# Refining a Minibinder Against a Cyclic Nucleotide-Binding Protein

The target is a bacterial cyclic nucleotide-binding protein, and the sequence may be one domain of it: MTAQRNGIVGESKITNHIIDCLSFIPLFDGLSPADLRIVAKHMHFIEVDEGELVFEEGEPGDYVCFVASGSLEVIKESSKGERAALATLSRGRSIGEMALIDEFPRSATVIAKTSATLITLSRGNFNLILANHPQAGVPVLKGLSRLLSMNLRKTSGQLANLMLSYE

The starting minibinder has 75 residues: SREARVEAAGLAILILFIFALSEKAKREVVERLRERGITPEELRRVFERYRDFLRETVGPKVDELAEELFRLAES

In silico complex, binder last:
């Protein structure tokens, strides 16, 4: 597969596809079209079949997933081995955003509820964006900050975790 | 330019520290800061640039958290 950097040939088609999918993802709302293209060039599609494991609770996590099509199911297992479905994620939703900024293990198991196409961004590639294209990376960091803060505010433990979890 | 890279890397470090949930995570953030070669003075300038955004987004505790990070970076 030949890489094309001016956006006219095969690489441009893949990158444009990713860009179209990113339009449904609020994390990237602050990016200009040019910066969004830079970010998209550092991302990859993966395909998962219905029932296929995306990642398992406790695994090291170094990438974030965005749902381009299909749906995922988020599952948490209790200490007693009981499983609960916490959420279904469809197009435009993301899972694992914290992997961009920290190295904690995955906090839940994610499986494909239907066949799905995901867009991934690794922490390594995000670090390359920050190093080589800071003008694109800063808006992503701001979007991430808003997302993390909003999620914390919406949970019953959000403010307590933010204020008390410095240890 | 170095200034632009320091700005982006410094902001990433600040966010990592602000949302760090454990002392282990905080130590890892400080190690990443050192690997990037960002001086405490540079980090302070980045914080001042984004302070209003961070206070609006996360809350006033960011000042205390940033000072903790600066102290760790200087030690």
């Amino acid at each position: 597969m030949t890489a094309q950097r001016n956006g006219i040939v095969g690489e441009s088609k893949i990158t444009n596809h990713i860009i179209d999918c990113l339009s449904f993802i609020p994390l990237f709302d602050g990016l200009s079209p040019a910066d969004l293209r830079i970010v998209a060039k550092h991302m990859h599609f993966i395909e998962v079949d219905e029932g296929e494991l995306v990642f398992e609770e406790g695994e090291p996590g170094d990438y974030v997933c965005f749902v381009a099509s299909g749906s995922l199911e988020v599952i948490k297992e209790s200490s007693k081995g009981e499983r609960a479905a916490l959420a279904t994620l469809s197009r435009g939703r993301s899972i694992g955003e914290m992997a961009l900024i920290d190295e904690f293990p995955r906090s839940a198991t994610v499986i494909a509820k239907t066949s799905a196409t995901l867009i991934t961004l690794s922490r390594g590639n995000f670090n390359l964006i920050l190093a080589n294209h800071p003008q694109a990376g800063v808006p992503v960091l701001k979007g991430l900050s808003r997302l993390l803060s909003m999620n914390l505010r919406k949970t019953s433990g959000q403010l307590a975790n933010l204020m008390l979890s410095y240890e | 330019s170095r200034e632009a890279r320091v700005e982006a890397a410094g902001l990433a470090i600040l966010i990592l520290f602000i949302f760090a949930l454990s002392e282990k995570a905080k130590r890892e953030v400080v190690e990443r800061l050192r690997e990037r070669g960002i001086t405490p003075e540079e980090l302070r300038r980045v914080f001042e640039r984004y302070r209003d955004f961070l206070r609006e987004t996360v809350g006033p505790k960011v000042d205390e958290l940033a000072e903790e990070l600066f102290r760790l970076a200087e030690s």

Every structure here is modelled, and every effect on binding is a computed judgement, based on how a structure prediction model scored the interface, not a measurement.

## Helix 2 and the start of helix 1

Candidate 1 carried a single mutation, p.Lys26Arg, on the binder's helix 2. It came out far behind the parent in the prediction, so the starting design remained the parent. Lys26 had made no steady contact with the target, and the model could not place the mutant with confidence, so Arg26 has no contacts to interpret. Both side chains are long and positively charged, and nothing at the interface explains so large a drop.

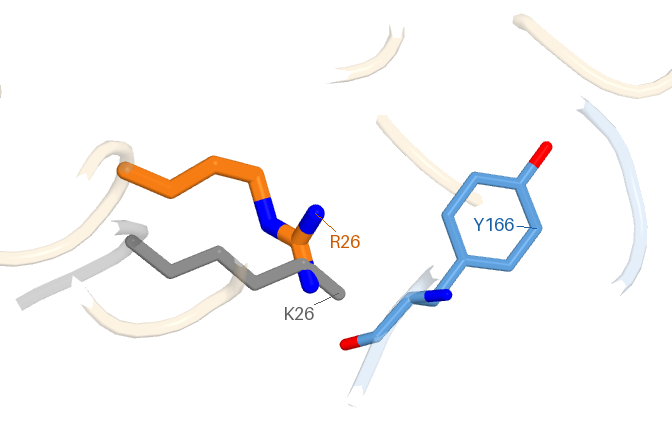
The p.Lys26Arg mutation laid onto the parent's pose, with the old side chain in gray, the new one in orange and the target's Tyr166 in blue. The close-ups each come from a single predicted structure, whose polar contacts are dashed; the description keeps to bonds found in a majority of the models.

Candidate 2 combined p.Glu23Gly and p.Arg32Ile on helix 2 with p.Leu65His on helix 4. Predicted affinity fell far below the parent's, and none of the three was kept. In the parent, binder Arg32 formed a salt bridge with the target's Glu103, while Glu23 and Leu65 had no steady target contact. The mutant's pose was too uncertain to read. Isoleucine carries no charge and cannot form that salt bridge, which may have contributed, but the three changes were not separated.

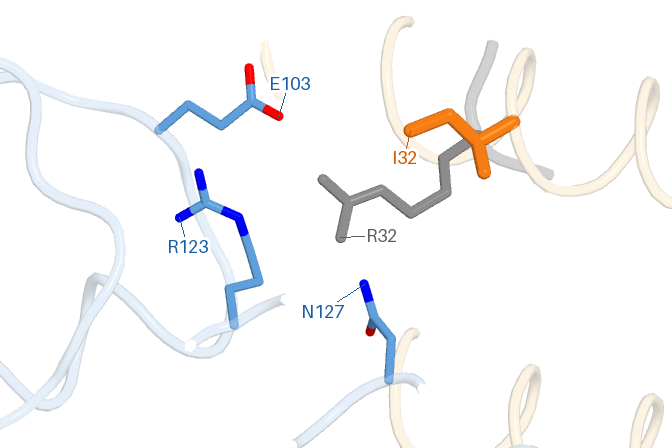
The p.Arg32Ile mutation laid onto the parent's pose, near the target's Glu103, Arg123 and Asn127.

Candidate 3 paired p.Ala4Glu, near the start of helix 1, with p.Lys26Arg on helix 2. The pair was expected to reduce affinity by a large margin, and the parent stayed as it was. Ala4 had rested against the target's Pro134, a small side chain on a nonpolar surface. Glutamate is larger and charged, which plausibly suits that spot less well. However, the binding pose was again unreliable, and p.Lys26Arg had already scored far lower alone, so this result says little about position 4 itself.

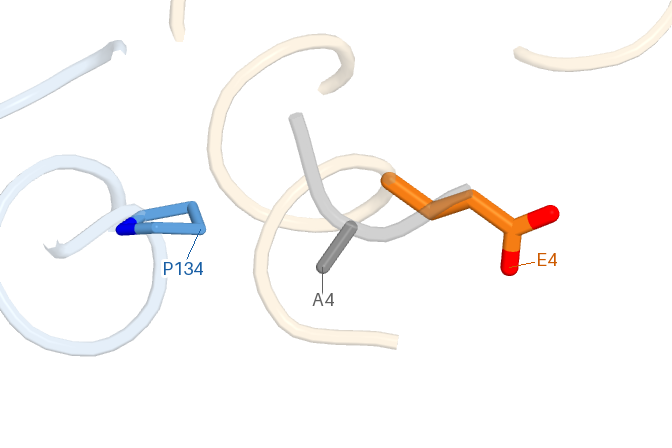
The p.Ala4Glu mutation laid onto the parent's pose, beside the target's Pro134.

## Position 9 and the helix 2 surface

Candidate 4 joined p.Ala9Phe on helix 1 to p.Lys24Glu on helix 2. It came out ahead in the prediction, and both mutations passed into the new parent. Ala9 had not touched the target steadily, whereas Phe9 lay against the target's Leu130 and Ala131. Position 24 had no steady target contact before or after. The likely reason for the gain is the extra nonpolar surface that phenylalanine buried, although the share owed to Glu24 is unknown.

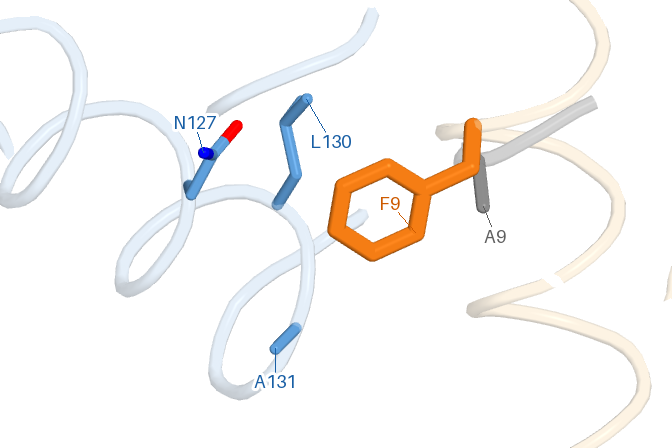
The p.Ala9Phe mutation, with the target's Asn127, Leu130 and Ala131.

Candidate 5 changed one residue, p.Val29Ala on helix 2. Predicted binding was far stronger, and Ala29 joined the parent. Neither valine nor alanine touched the target, so the effect must have been indirect. Next to it, the side chain of binder Glu28 gained a hydrogen bond to the backbone of the target's Glu103. Less favorably, Glu28 now sat near the like charge of Glu103, and binder Arg32 near that of the target's Arg123. The smaller side chain may have let helix 2 settle differently, but the contacts do not prove it.

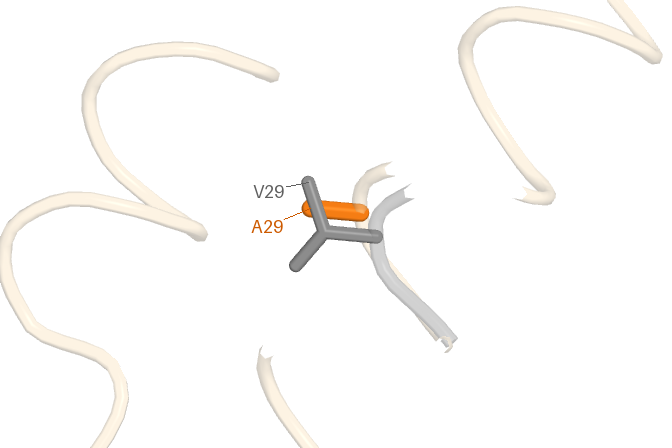
The p.Val29Ala mutation on helix 2, where no target residue is close enough to be drawn.

## Positions 19 and 16 on helix 1

Candidate 6 brought together p.Phe19Leu on helix 1 and p.Arg36Tyr on helix 2. By the score it was far inferior to the parent, which was retained. Phe19 had lain against the target's Ser145, Leu148 and Ser149; Leu19 kept only Leu148. Position 36 grazed the target's Asn127 in both versions. Elsewhere, binder Leu16 lost its contact with Ile101, while Arg5 gained a hydrogen bond to the backbone of Ala131. Leucine's smaller, non-aromatic side chain probably filled less of the surface around Leu148, though Tyr36 may also have mattered.

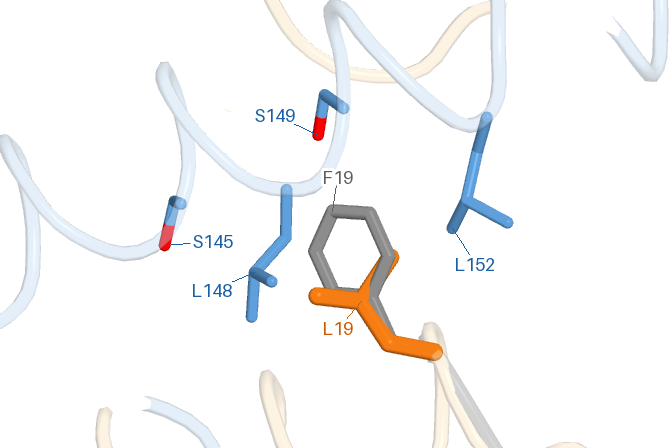
The p.Phe19Leu mutation, with the target's Ser145, Leu148, Ser149 and Leu152.

Candidate 7 held two helix 1 mutations, p.Leu16Asp and p.Phe19Tyr. Predicted affinity dropped far below the parent's, and neither was adopted. Leu16 had covered the target's Ile101 and Asp102; Asp16 still touched Ile101 but placed a negative charge near that of Asp102. Tyr19 kept Leu148 and Ser149, and its side chain formed hydrogen bonds to the backbone of Ser145 and Ser149. Those new bonds did not rescue the design. Repulsion between the two aspartates is a reasonable suspect, but the mutations were not tested apart.

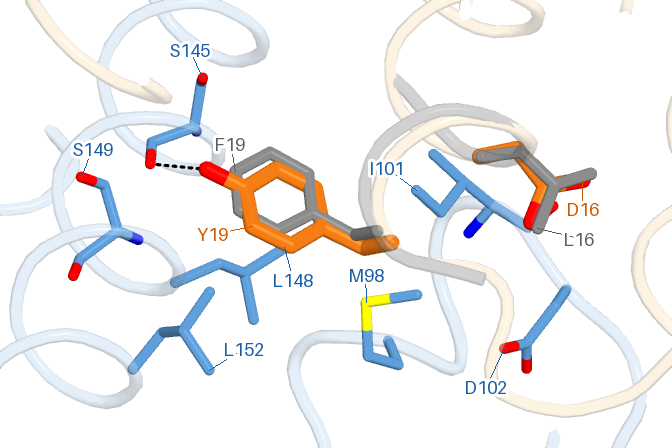
The p.Phe19Tyr and p.Leu16Asp mutations, with the target's Met98, Ile101, Asp102, Ser145, Leu148, Ser149 and Leu152.

Candidate 8 contained p.Leu16Phe on helix 1, p.Arg32Glu on helix 2 and p.Lys61Trp on helix 4. It finished far behind the parent in the prediction, and the parent was unchanged. Phe16 kept Asp102 but lost Ile101. Arg32 had bonded to the backbone of Ile101 and formed a salt bridge with the target's Glu103; Glu32 made no steady contact. Lys61 had only grazed Met163, and Trp61 did not replace that touch. Reversing the charge opposite an acidic residue is the plainest possible cause, though the other two changes cannot be excluded.

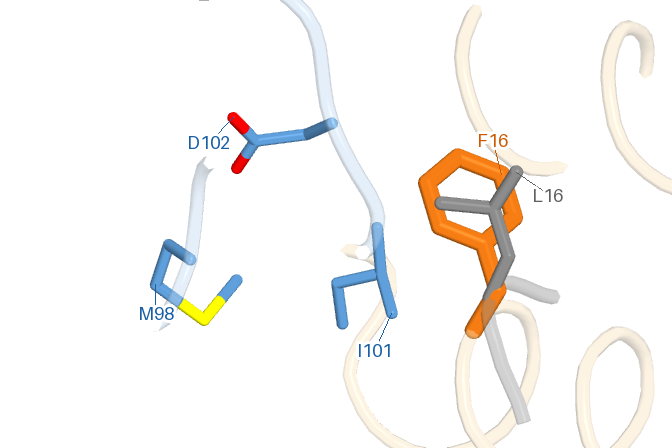
The p.Leu16Phe mutation, with the target's Met98, Ile101 and Asp102.

## Helices 2 and 3

Candidate 9 put together p.Glu28Tyr on helix 2 with p.Tyr50Met and p.Phe53Met on helix 3. The trio was expected to weaken binding greatly, and the parent was kept. Glu28 had touched Asp102 and Glu103 and bonded to the backbone of Glu103. Tyr50 had rested on the target's Val138 and Lys142, and Phe53 on Lys142, Ser145 and Arg146. The mutant had no trustworthy pose. Losing two aromatic rings beside positively charged side chains may have hurt, but the blame cannot be divided.

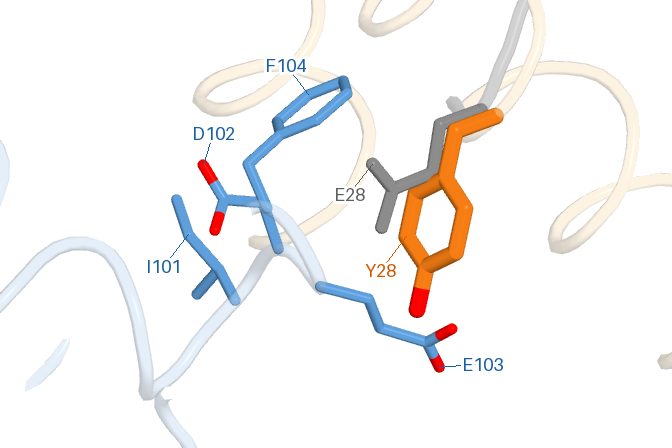
The p.Glu28Tyr mutation laid onto the parent's pose, near the target's Ile101, Asp102, Glu103 and Phe104.

Candidate 10 united p.Leu21Pro in the loop between helices 1 and 2, p.Leu33Met on helix 2 and p.Thr57Val on helix 3. It was superior by the score, and all three mutations entered the parent. Positions 21 and 33 made no steady target contact in either version. Val57 kept Thr57's contacts with the target's Ser145 and Arg146 and its backbone hydrogen bond to Ser149, but lost the one to Arg153. Binder Arg36 gained a hydrogen bond to Asn127, and Arg32 no longer sat near the like charge of Arg123. That relief of repulsion may have helped, but the contacts do not show which mutation was responsible.

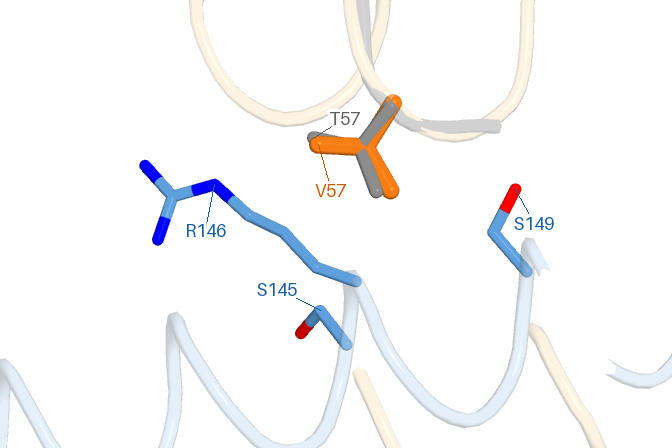
The p.Thr57Val mutation, with the target's Ser145, Arg146 and Ser149.

## Positions 15, 9 and 19 along helix 1

Candidate 11 tested p.Ile15Asn by itself, midway along helix 1. Predicted binding was far weaker, and Ile15 stayed in the parent. The isoleucine had covered the target's Ile101 and Leu141. Asn15 instead formed hydrogen bonds to the backbone of Leu141 and to Ser145, while Arg32 and Arg36 lost theirs to Ile101 and Asn127. A polar side chain probably suits this nonpolar patch poorly, and the new hydrogen bonds did not make up for the loss.

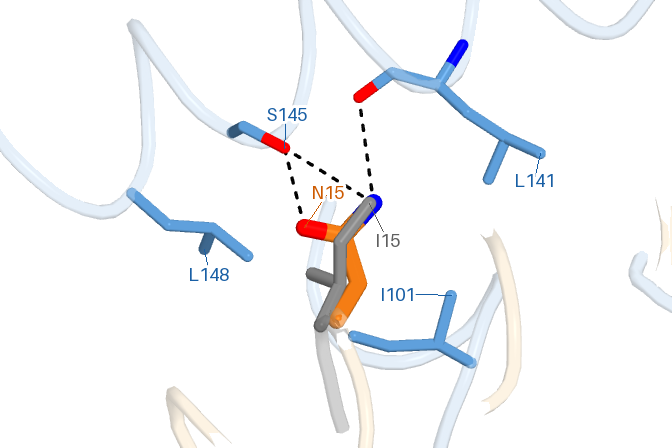
The p.Ile15Asn mutation, with the target's Ile101, Leu141, Ser145 and Leu148.

Candidate 12 had two helix 1 mutations, p.Ala4Val and p.Phe9Trp. It trailed the parent in the prediction, and neither was carried forward. Val4 still met Pro134. Trp9 kept Asn127 and Leu130 but lost Ala131, while binder Arg5 lost Ala131, Ala8 lost Leu130 and Arg36 lost its hydrogen bond to Asn127. Tryptophan's greater bulk may have disturbed its neighbors, though Val4 was also new.

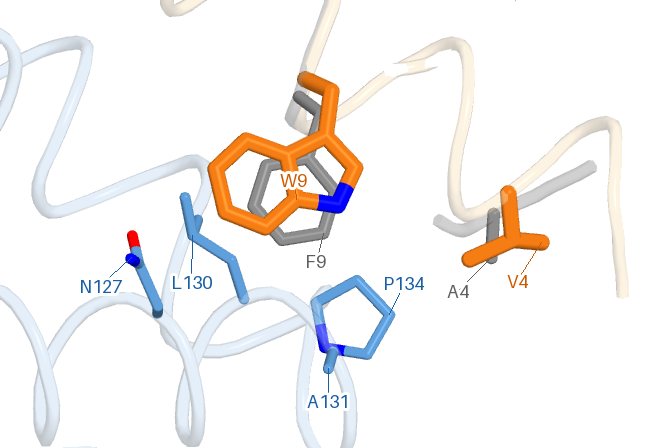
The p.Phe9Trp and p.Ala4Val mutations, with the target's Asn127, Leu130, Ala131 and Pro134.

Candidate 13 again had p.Phe9Trp, this time with p.Arg36Gln on helix 2. Predicted affinity was lower than the parent's, which remained in place. Trp9 once more touched Asn127 and Leu130 without Ala131, and Ala8 again lost Leu130. Gln36 made no steady contact, so the hydrogen bond from Arg36 to Asn127 was gone. Glutamine is shorter and uncharged, which may explain that loss, but the two mutations' effects remain entangled.

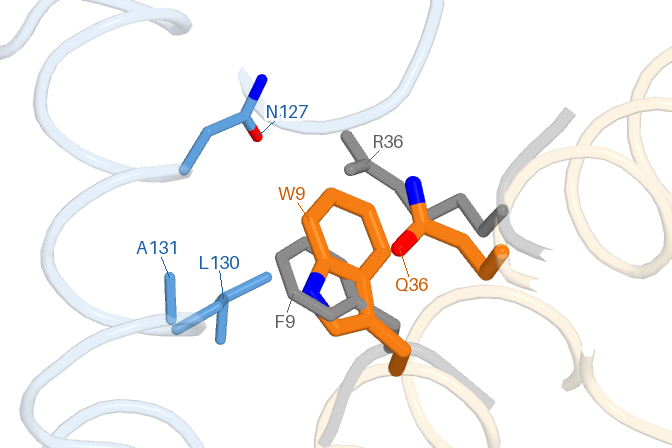
The p.Phe9Trp and p.Arg36Gln mutations, with the target's Asn127, Leu130 and Ala131.

Candidate 14 altered two helix 1 aromatics through p.Phe9Leu and p.Phe19Met. The score placed it far below the parent, and both phenylalanines were retained. Leu9 held only Leu130, losing Asn127 and Ala131. Met19 held Leu148 and Ser149, losing Ser145 and Leu152. A new salt bridge between binder Glu56 and the target's Arg146 did not offset this. The simplest inference is that the loss of aromatic surface was costly, without showing which position cost more.

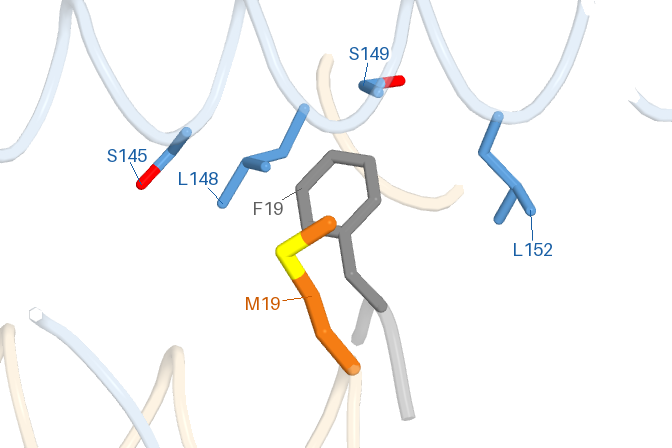
The p.Phe19Met mutation, with the target's Ser145, Leu148, Ser149 and Leu152.

## Contacts across the three helices

Candidate 15 merged p.Phe19Lys on helix 1, p.Glu24Leu on helix 2 and p.Tyr50Asn on helix 3. Affinity was predicted to fall sharply, and the parent stood. Phe19 had covered Ser145, Leu148, Ser149 and Leu152; Glu24 had by then come to touch the target's Phe104; Tyr50 had rested on Val138 and Lys142. No dependable pose emerged for the mutant. A charged lysine is likely a poor match for the two leucines near position 19, but three contacts were altered at once.

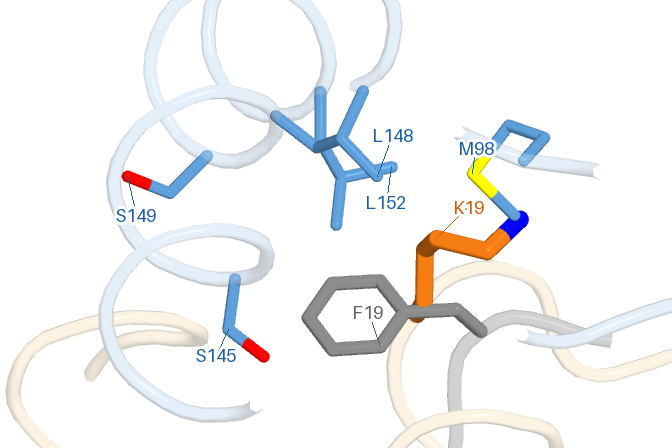
The p.Phe19Lys mutation, with the target's Met98, Ser145, Leu148, Ser149 and Leu152.

Candidate 16 included p.Ala4Lys and p.Leu11His, both on helix 1. It was far inferior by the score, and the parent kept its alanine and leucine. Ala4 had met Pro134, and Leu11 had met the target's Leu141. The mutant's placement was too doubtful to yield contacts. Both replacements are more polar than the originals, a probable drawback on nonpolar neighbors.

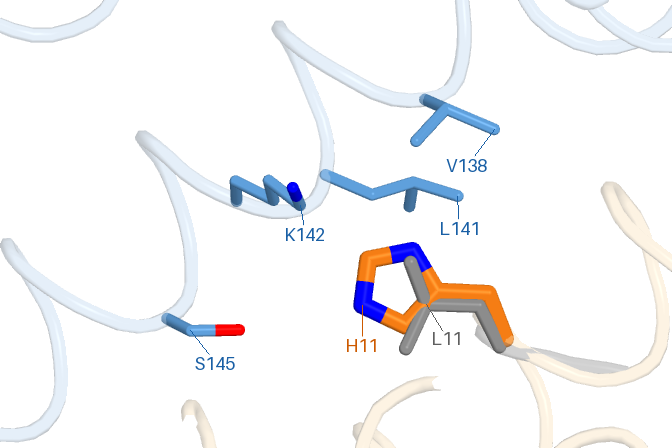
The p.Leu11His mutation laid onto the parent's pose, near the target's Val138, Leu141, Lys142 and Ser145.

Candidate 17 assembled p.Ala8Ser on helix 1, p.Arg36Ile on helix 2 and p.Val57Ile on helix 3. It came out behind in the prediction, and no mutation was kept. Ser8 still touched Leu130 and Pro134, and its side chain added a hydrogen bond to the backbone of Leu130. Ile57 kept Val57's contacts and added a backbone hydrogen bond to Arg153. Ile36, however, lost the bond to Asn127. Isoleucine cannot form such a side-chain bond, which may account for part of the decline.

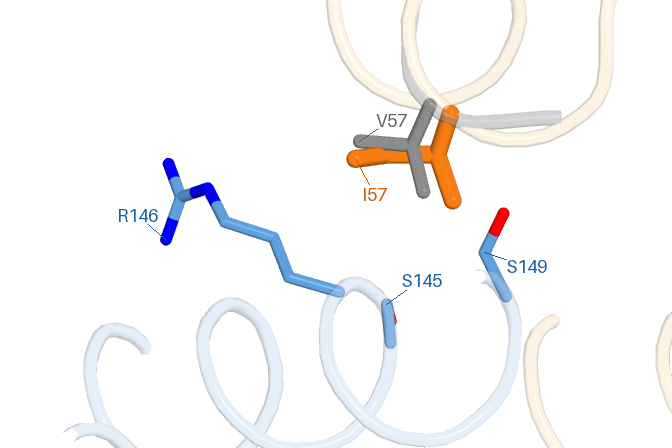
The p.Val57Ile mutation, with the target's Ser145, Arg146 and Ser149.

Candidate 18 featured p.Leu11Ser and p.Ala12Asn on helix 1, plus p.Phe53Tyr on helix 3. Predicted binding was much weaker, and the parent was left intact. Leu11 and Ala12 had both rested on Leu141, and Phe53 on Lys142, Ser145 and Arg146. The model gave no firm pose for the mutant. Two polar replacements facing one leucine offer a plausible reason, though Tyr53 may have contributed.

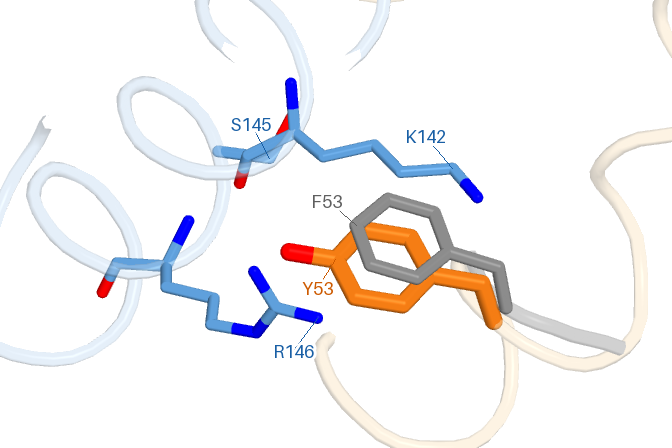
The p.Phe53Tyr mutation laid onto the parent's pose, near the target's Lys142, Ser145 and Arg146.

## The best design

The overall best was candidate 10, whose predicted affinity was far above that of the starting design. It carries p.Ala9Phe, p.Leu21Pro, p.Lys24Glu, p.Val29Ala, p.Leu33Met and p.Thr57Val: SREARVEAFGLAILILFIFAPSEEAKREAVERMRERGITPEELRRVFERYRDFLREVVGPKVDELAEELFRLAES

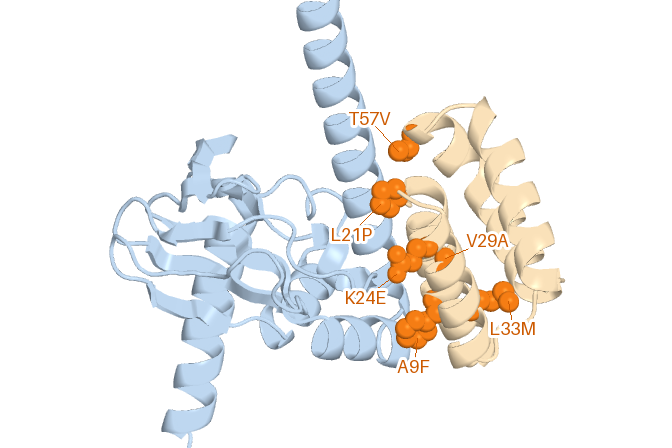
The whole final complex, with the target in pale blue, the binder in pale orange and the side chains that differ from the start as orange spheres.

## What this target wants from a binder

The predictions favor a nonpolar helix 1 against the target's helices. Position 15 gives the clearest lesson, because p.Ile15Asn was tested alone: a nonpolar side chain is favored near Ile101 and Leu141. Leucine is also favored at 11 and 16, and phenylalanine at 9 and 19, though their replacements always came in combinations. Tryptophan at 9 trailed twice, and leucine, tyrosine, methionine and lysine at 19 all belonged to designs that scored far lower. Small alanines at 4, 8 and 12 fit the best design, but their own contributions are unproven.

On helix 2, the target's acidic Glu103 favors arginine at 32; designs with isoleucine or glutamate there fell far behind. Arg36, which can bond to Asn127, also looks worth keeping. Glu28 is less simple, since it bonds to the backbone of Glu103 while sitting near that residue's like charge. On helix 3, the predictions favor Tyr50 and Phe53 beside Val138, Lys142, Ser145 and Arg146, and they accept valine at 57.

What to avoid, then, is polar or charged side chains against the leucines, and negative charge near Asp102 and Glu103. New hydrogen bonds should not be assumed to repay lost nonpolar contact. Nor should positions away from the target be ignored: p.Val29Ala alone raised the prediction greatly and p.Lys26Arg alone lowered it greatly, yet neither residue made steady contact with the target.